Refining an antibody against a Uma2 family endonuclease

The starting design was an antibody Fv whose heavy chain (HC) and light chain (LC) sat over strands and loops of a Uma2 family endonuclease from a Terriglobia bacterium. All structures and shifts in binding described here were computed, not measured.

Target: MGVATLISLEEYLSTSYRPDRDYLEGEVIERNVGKRKHGYAQAEIATWFGSRKRQLHLQPLTELRLQVTPTRVRIPDLVIARIPIPDEEVFTHPPYLCIEIMSPDDTMANLQDRLDDYLAFGVPNIWVIDPWKFRGWTITPAGWSTTPDQIMRTADNSLAMPLADVLLP

Starting design: VH: QVQLQQPGAELVKPGASVKLSCKASGYTFDDNDVHWVKQRPGHGLEWIGEIMPKFGMNNYNEKIQKKATLTADKSSSTAFMQLSSLTSEDSAVYYCARDDIDNYLDVWGAGTTVTVSS VL: DILLTQSPAILSVSPGERVSFSCRASQSVANLLHWYQQRTNGSPRLLIKYASKLHSGIPSRFSGSGSGTDFTLSINSVESEDIANYYCQQSLNYPKTFGSGTKLEIK

Computed backbone of the complex, before any changes:
């Protein structure tokens, strides 16, 4: 896009986009178009958490706007929130877990910019999942940590999600 | 068409370091990961690690900790592996290989024979 | 680490015969098991991906089967150019691991 038209946060928040878009300092930013493996992983992860809702006291949410700063709004691929979930249509407080699902079209700069927003927002658990290469990482201020046994865990060790449960048929 | 070019041989002394190159051509370097595989004479294949040029990220075989360092230079479309503190057990052929988008190694270099001479 | 055990270490067959290579994993790798051929003085070449899918450009006499822990590579009519070592490789868990290899010899 050559010339961006800046809009106010109020206008962004009152606008429905299809698909929904990020907002960064007045700019409305398109997200990558999802592909089959991305959509598959998103649905299976949502189901994995949804089927364990009572056990974990966690609610998966998709297409949820997070206002990560007064001027920045992000839409993670999944948000996992503690039950009861906040009574807000746009979250202004960090959820328990944000999950980003990689696609071949991602750049490191764009992905890291999103992760940095979640870190600065105070999200305690941040996952990156690559359904093409069958791998995942946990993200902390110290950086990216591998998951050599292919089981995604949270910092408090309260849950373990095997990647095979959500990436394989 | 898709190729990974490796130098044929490296002769090094024990305790030294060597930096092996793997130059990619015929595809967009950032689109695929590069893996490194060791083969000692009379032994099978041992996975050393991988580098994701697009993200600058690495995964290593923990059994080879501190032996290998993987880097990539986008401007030359070249992946590198530095082997340090060499011993005779590091004498091997070292292959680089490209993983396809679907998690298997579809293109291999010809390998670099490293000889550590005491 | 996931151990891949290949048997036998050496297969010796006559031209035109059917041959099968066995790969057994120490734990399930689902279908994330791939087969490579390595001729003398050559680098490995991908033959079969995801246990059973023939890679582009590989002759149809090669086939693969299995899932979980038990996998088989087959050549339905062995040719002289098939003299090589054959390796299985799993990509489910880190570190990626290769099998011990099976050498194919032709009488």
């Amino acid at each position: 896009m050559g010339v961006a038209t800046l809009i106010s946060l109020e206008e962004y928040l009152s606008t429905s986009y299809r698909p929904d878009r990020d907002y960064l300092e007045g700019e409305v930013i398109e997200r990558n178009v999802g592909k089959r493996k991305h959509g598959y992983a998103q649905a299976e992860i949502a189901t994995w958490f949804g089927s364990r809702k009572r056990q974990l006291h966690l609610q998966p949410l998709t297409e949820l706007r997070l206002q990560v700063t007064p001027t920045r709004v992000r839409i993670p691929d999944l948000v996992i929130a503690r039950i009861p979930i906040p009574d807000e249509e746009v979250f202004t407080h960090p959820p328990y877990l944000c999950i980003e699902i990689m696609s071949p079209d991602d750049t490191m700069a764009n992905l890291q910019d999103r992760l940095d927003d979640y870190l600065a927002f105070g999200v305690p658990n941040i996952w990156v999942i690559d359904p093409w290469k069958f791998r995942g990482w946990t993200i902390t201020p110290a950086g990216w940590s591998t998951t050599p046994d292919q089981i995604m865990r949270t910092a408090d060790n309260s849950l373990a999600m095997p990647l095979a449960d959500v990436l394989l048929p | 068409q898709v190729q990974l070019q490796q130098p044929g041989a490296e002769l090094v002394k024990p305790g030294a370091s060597v930096k092996l190159s793997c130059k990619a051509s015929g595809y967009t370097f950032d689109d695929n990961d590069v893996h490194w595989v060791k083969q000692r004479p009379g032994h099978g294949l041992e996975w050393i690690g991988e580098i994701m040029p697009k993200f600058g990220m690495n995964n290593y075989n923990e059994k080879i900790q501190k032996k290998a360092t993987l880097t990539a230079d986008k401007s030359s479309s070249t992946a590198f592996m530095q082997l340090s503190s060499l011993t005779s057990e590091d004498s091997a052929v070292y292959y680089c290989a490209r993983d396809d988008i679907d998690n298997y190694l579809d293109v291999w270099g010809a390998g670099t024979t490293v000889t550590v001479s005491s | 680490d996931i151990l891949l055990t290949q048997s036998p270490a050496i297969l010796s067959v006559s031209p035109g015969e059917r041959v099968s290579f066995s790969c057994r994993a120490s734990q399930s790798v689902a279908n994330l098991l791939h087969w490579y051929q390595q001729r003398t003085n050559g680098s490995p070449r991908l033959l079969i991906k995801y246990a059973s899918k023939l890679h582009s450009g590989i002759p149809s006499r090669f086939s693969g089967s299995g899932s979980g822990t038990d996998f088989t590579l087959s050549i339905n009519s062995v040719e002289s150019e098939d003299i090589a070592n054959y390796y299985c490789q799993q990509s489910l868990n880190y570190p990626k691991t290769f099998g011990s290899g099976t050498k194919l010899e032709i009488k």

Numbering is sequential along each chain, and residues without an HC or LC label belong to the target. Acidic HC side chains paired with Lys37, Lys133 and Arg135, while CDR-H2 covered a hydrophobic patch including Met102, Met108, Trp137 and Trp144. The LC lay against Phe134, Leu168 and the loop from Pro148 to Gln150.

The first candidate, HC Asp33→Pro, replaced a CDR-H1 residue that formed a salt bridge with Arg135. It ranked far worse than the start and could not be placed reliably on the target. Proline removes the charge and constrains the backbone, and either effect may have been responsible.

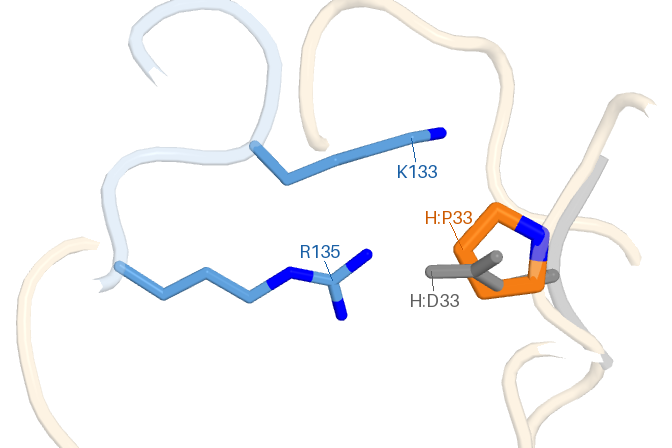
HC Asp33→Pro near Lys133 and Arg135, with the old side chain gray, the new one orange and target residues blue. In every panel, a dashed line is a polar contact in that particular model; the text goes by what most predictions agree on, which may be fewer bonds.

In HC Phe55→Leu/HC Asn103→Ser, the CDR-H2 phenylalanine had rested on Met102 and residues 106 to 108, and the CDR-H3 asparagine on Lys133. The candidate scored level with the start, which was retained. Leu55 touched Met102, Met108, Trp137 and Trp144, while Ser103 only grazed Trp132 and Lys133. The hydrophobic patch apparently accepted an aliphatic side chain in place of a ring.

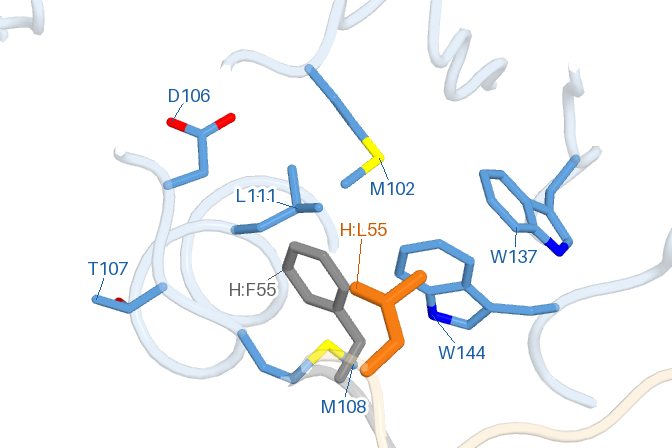
HC Phe55→Leu with Met102, Met108, Trp137 and Trp144.

LC Tyr94→Pro altered a CDR-L3 residue that touched Arg135, Pro148 and Gln150 and made a main-chain hydrogen bond with Pro148. The change was computed to be unfavorable, and the binding mode became uncertain. Proline lacks the amide hydrogen needed for that bond, a plausible cause.

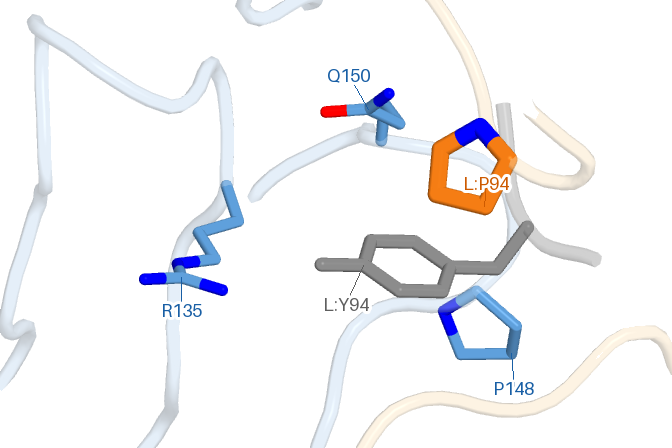
LC Tyr94→Pro beside Arg135, Pro148 and Gln150.

Next came HC Phe55→Leu/LC Leu92→Met. HC Phe55 lay on Met102 and Met108, while LC Leu92 contacted Phe134 and hydrogen-bonded through its backbone to Gln150. The pair scored above the start and became the best design so far. Leu55 met Met102, Met108 and Trp137, and Met92 kept both leucine interactions, though LC Tyr94 lost touch with Gln150. Flexible methionine may have fitted Phe134 better, but neither change was tested alone.

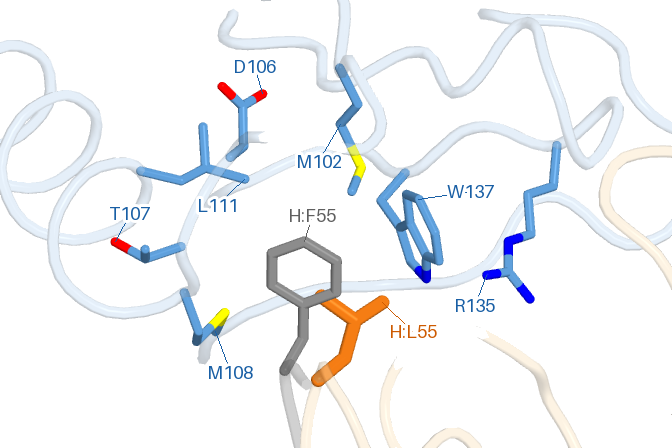
HC Phe55→Leu among Met102, Met108 and Trp137.

HC Lys54→Phe/LC Met92→Ile replaced a lysine hydrogen-bonded to the backbone of Pro104 and Asp106, along with the methionine on Phe134. It scored far below the best design so far, with no dependable complex predicted. A phenyl ring cannot donate those hydrogen bonds, and β-branched isoleucine might have crowded CDR-L3.

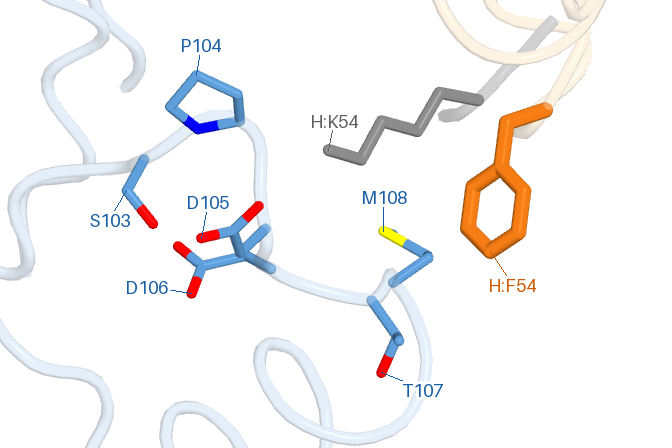
HC Lys54→Phe beside the segment from Ser103 to Met108.

In LC Asn31→Thr/LC Tyr94→Phe, the asparagine had only brushed Leu168, whereas the tyrosine lay on Pro148 and bonded to its backbone. The ranking hardly moved, and the changes were not kept. Thr31 made no lasting contact, and Phe94 preserved the bond while touching Pro148 and Gln150. The tyrosine hydroxyl therefore seemed dispensable.

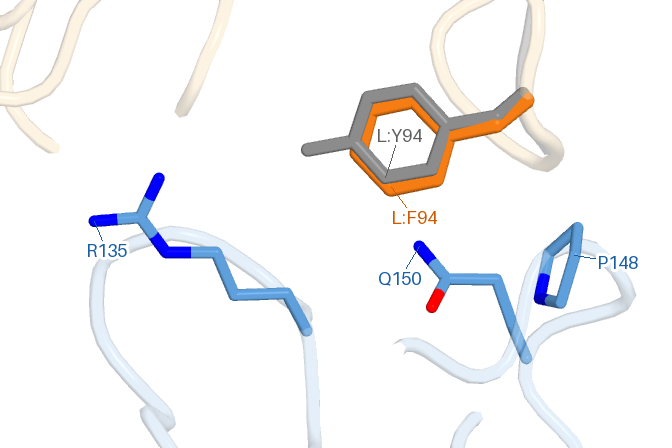
LC Tyr94→Phe with Arg135, Pro148 and Gln150.

HC Asp99→Trp/LC Leu32→Ala changed the CDR-H3 salt-bridge partner of Lys133 and a CDR-L1 residue lying against Phe134 and Leu168. The combination was computed to be highly unfavorable, and its placement was unreliable. Bulk in place of a charge and a shortened hydrophobic side chain could each have contributed.

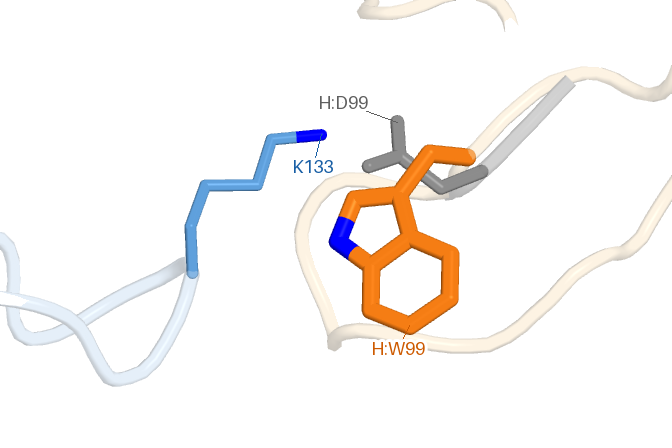
HC Asp99→Trp near Lys133.

HC Leu55→Phe/HC Asp102→Glu restored the ring over Met102 and Met108 and lengthened the acid paired with Lys37. It ranked about even with the best design so far, which stood. Phe55 touched Trp144 rather than Trp137, and Glu102 kept the salt bridge, presumably because the flexible lysine could reach either acid.

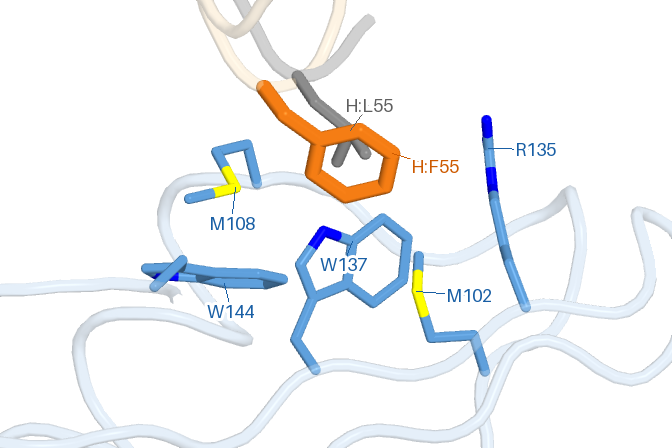
HC Leu55→Phe with Met102, Met108, Trp137 and Trp144.

HC Asn103→Asp/LC Asn93→Val replaced one asparagine that touched Lys133 and hydrogen-bonded to its backbone, and another in CDR-L3 that lay against Asp149. The result was computed to be neutral and was set aside. Both new residues kept their neighbors, but Asp103 lost the hydrogen bond and formed no salt bridge. Neither position appeared to require an amide.

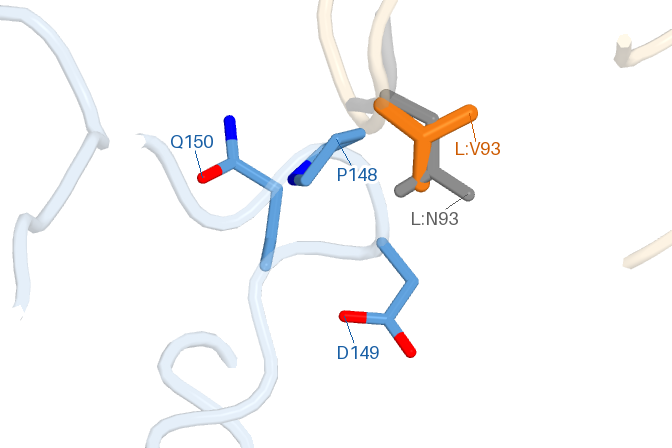
LC Asn93→Val beside Pro148, Asp149 and Gln150.

LC Ala30→Ile/LC Leu32→Phe enlarged an alanine that skimmed Leu168 and the leucine on Phe134 and Leu168. This candidate scored much like the best design so far and did not replace it. Phe32 kept the same partners, while Ile30 only grazed Ala164 and Leu168. This edge seemed to have room for larger side chains without rewarding them.

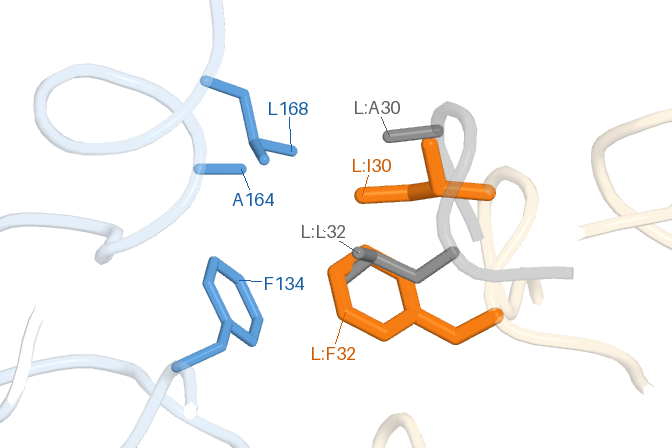
LC Ala30→Ile and LC Leu32→Phe near Phe134, Ala164 and Leu168.

HC Met52→Ile changed a CDR-H2 residue resting against Arg135. It ranked better and was carried forward. Ile52 still lay on Arg135, while HC Leu55 gained contact with Trp144 and HC Asp102 gained a backbone hydrogen bond to Lys133. The benefit belonged to this single change, perhaps because the stiffer, branched side chain helped settle the surrounding loops.

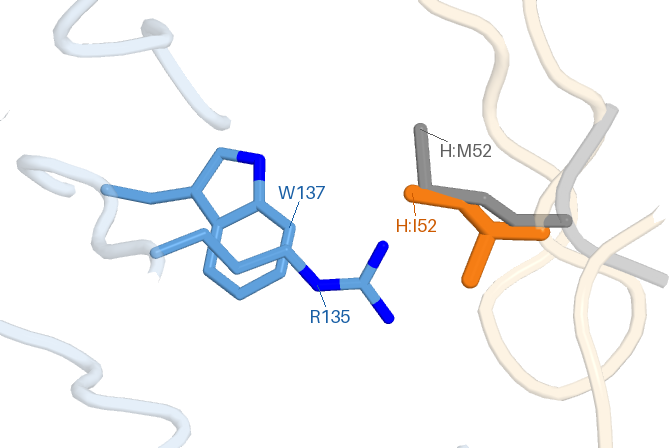
HC Met52→Ile beside Arg135 and Trp137.

HC Asp31→Arg/HC Asp33→Gly removed two CDR-H1 acids, the first without a consistent partner and the second paired with Arg135. The candidate ranked far worse, and no trustworthy pose emerged. As with proline at position 33, losing the salt bridge was a likely cause, although a new arginine near a basic surface may have added repulsion.

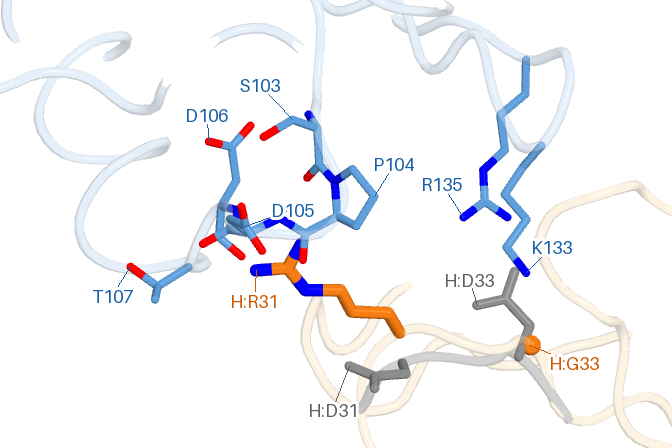
HC Asp31→Arg and HC Asp33→Gly with Pro104, Asp106, Lys133 and Arg135.

In HC Ile52→Tyr/LC Tyr94→Leu, the isoleucine had rested on Arg135, and the tyrosine had bonded to Pro148 while touching it and Gln150. The pair scored far below the best design so far and had no well-defined position on the target. Tyrosine may have been too large at HC 52, or leucine a poor substitute for the ring at LC 94.

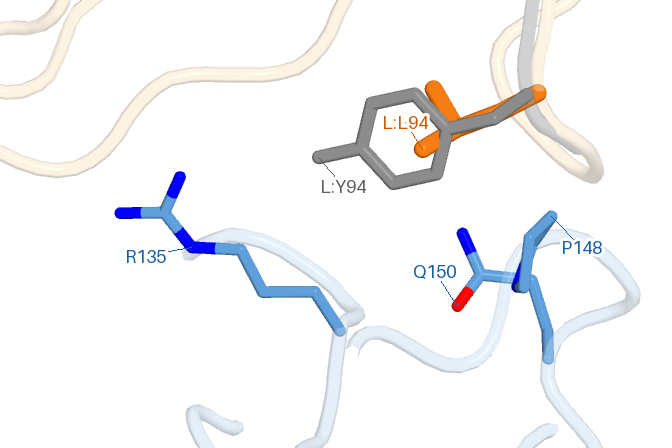
LC Tyr94→Leu near Arg135, Pro148 and Gln150.

LC Leu32→Ile/LC Tyr94→Asp altered the residues covering Phe134 and Leu168 and the Pro148 loop, respectively. It was computed to be unfavorable. Ile32 kept its partners, and Asp94 kept the main-chain bond but no longer touched Gln150. Backbone hydrogen bonds from LC Met92 to Gln150 and HC Asp102 to Lys133 also disappeared. A small acid near Asp149 probably suited this loop less well than a ring, though Ile32 may have shared the cost.

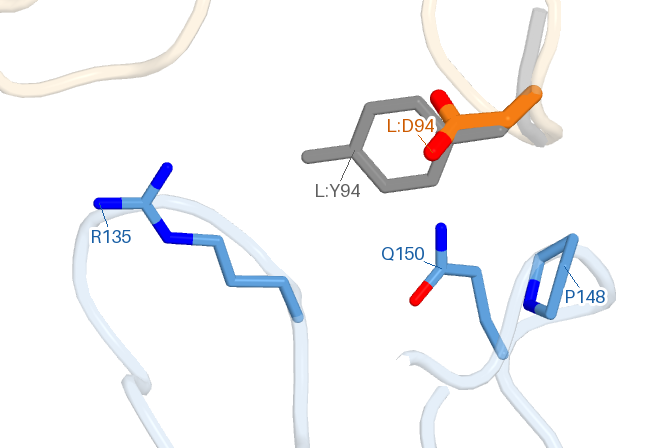
LC Tyr94→Asp with Arg135, Pro148 and Gln150.

HC Asn32→His/HC Met57→Leu replaced a CDR-H1 asparagine that brushed Lys133 and a CDR-H2 methionine on Trp144. It scored above the best design so far and took its place. His32 remained peripheral, but Leu57 touched both Trp137 and Trp144. HC Asp33 gained a salt bridge to Lys133, while HC Asp100 and HC Asp102 lost backbone hydrogen bonds to it. Better coverage of the tryptophans and the added ion pair may explain the gain, which could not be assigned to either change.

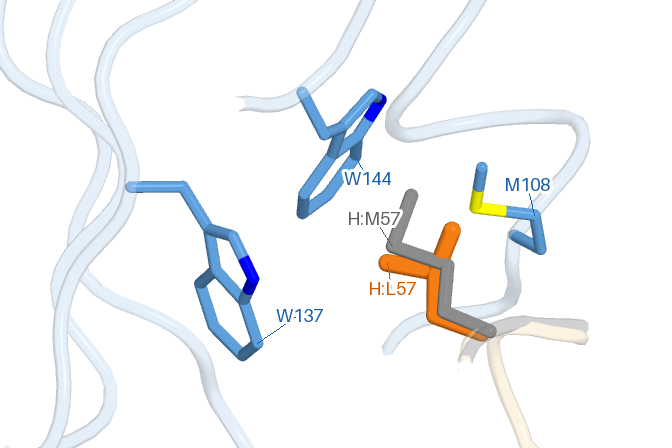
HC Met57→Leu beside Met108, Trp137 and Trp144.

LC Ser91→Ala removed the hydroxyl from a CDR-L3 residue in slight contact with Phe134. The ranking was essentially unchanged, and serine stayed. Ala91 was equally marginal, suggesting a minor role for this side chain, although HC Lys54 gained a hydrogen bond to the Asp106 backbone.

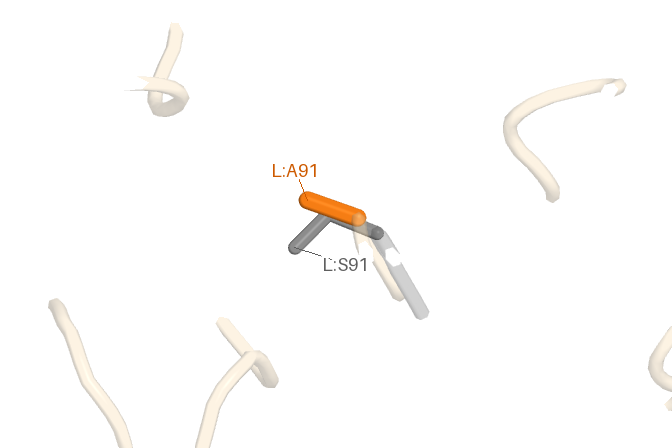
LC Ser91→Ala, with no target residue close enough to be drawn.

The best design overall carried HC Asn32→His/HC Met52→Ile/HC Phe55→Leu/HC Met57→Leu/LC Leu92→Met. It ranked far better than the start, and its interface was predicted with confidence.

Final design: VH: QVQLQQPGAELVKPGASVKLSCKASGYTFDDHDVHWVKQRPGHGLEWIGEIIPKLGLNNYNEKIQKKATLTADKSSSTAFMQLSSLTSEDSAVYYCARDDIDNYLDVWGAGTTVTVSS VL: DILLTQSPAILSVSPGERVSFSCRASQSVANLLHWYQQRTNGSPRLLIKYASKLHSGIPSRFSGSGSGTDFTLSINSVESEDIANYYCQQSMNYPKTFGSGTKLEIK

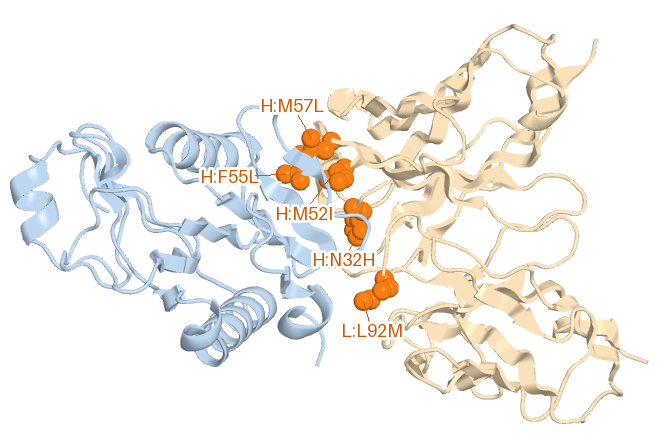
The final complex, with the target pale blue, the binder pale orange and side chains that differ from the start as orange spheres.

The predictions favored acids facing the target's basic residues: HC Asp33, HC Glu50 and HC Asp99 around Lys133 and Arg135, and aspartate or glutamate at HC 102 for Lys37. Beside these, they favored compact hydrophobic residues in CDR-H2, with isoleucine at 52, leucine or phenylalanine at 55 and leucine at 57 against the tryptophans. HC Lys54 supplied a hydrogen bond to the Pro104 backbone. On the LC, the preferred designs covered Phe134 with leucine or phenylalanine at 32 and methionine at 92, and met Pro148 with an aromatic residue at 94 that kept its backbone amide.

The predictions argued against proline at HC 33 or LC 94. On the weaker evidence of paired changes, they also disfavored bulky aromatics at HC 52, 54 or 99, glycine at HC 33, alanine at LC 32 and nonaromatic residues at LC 94.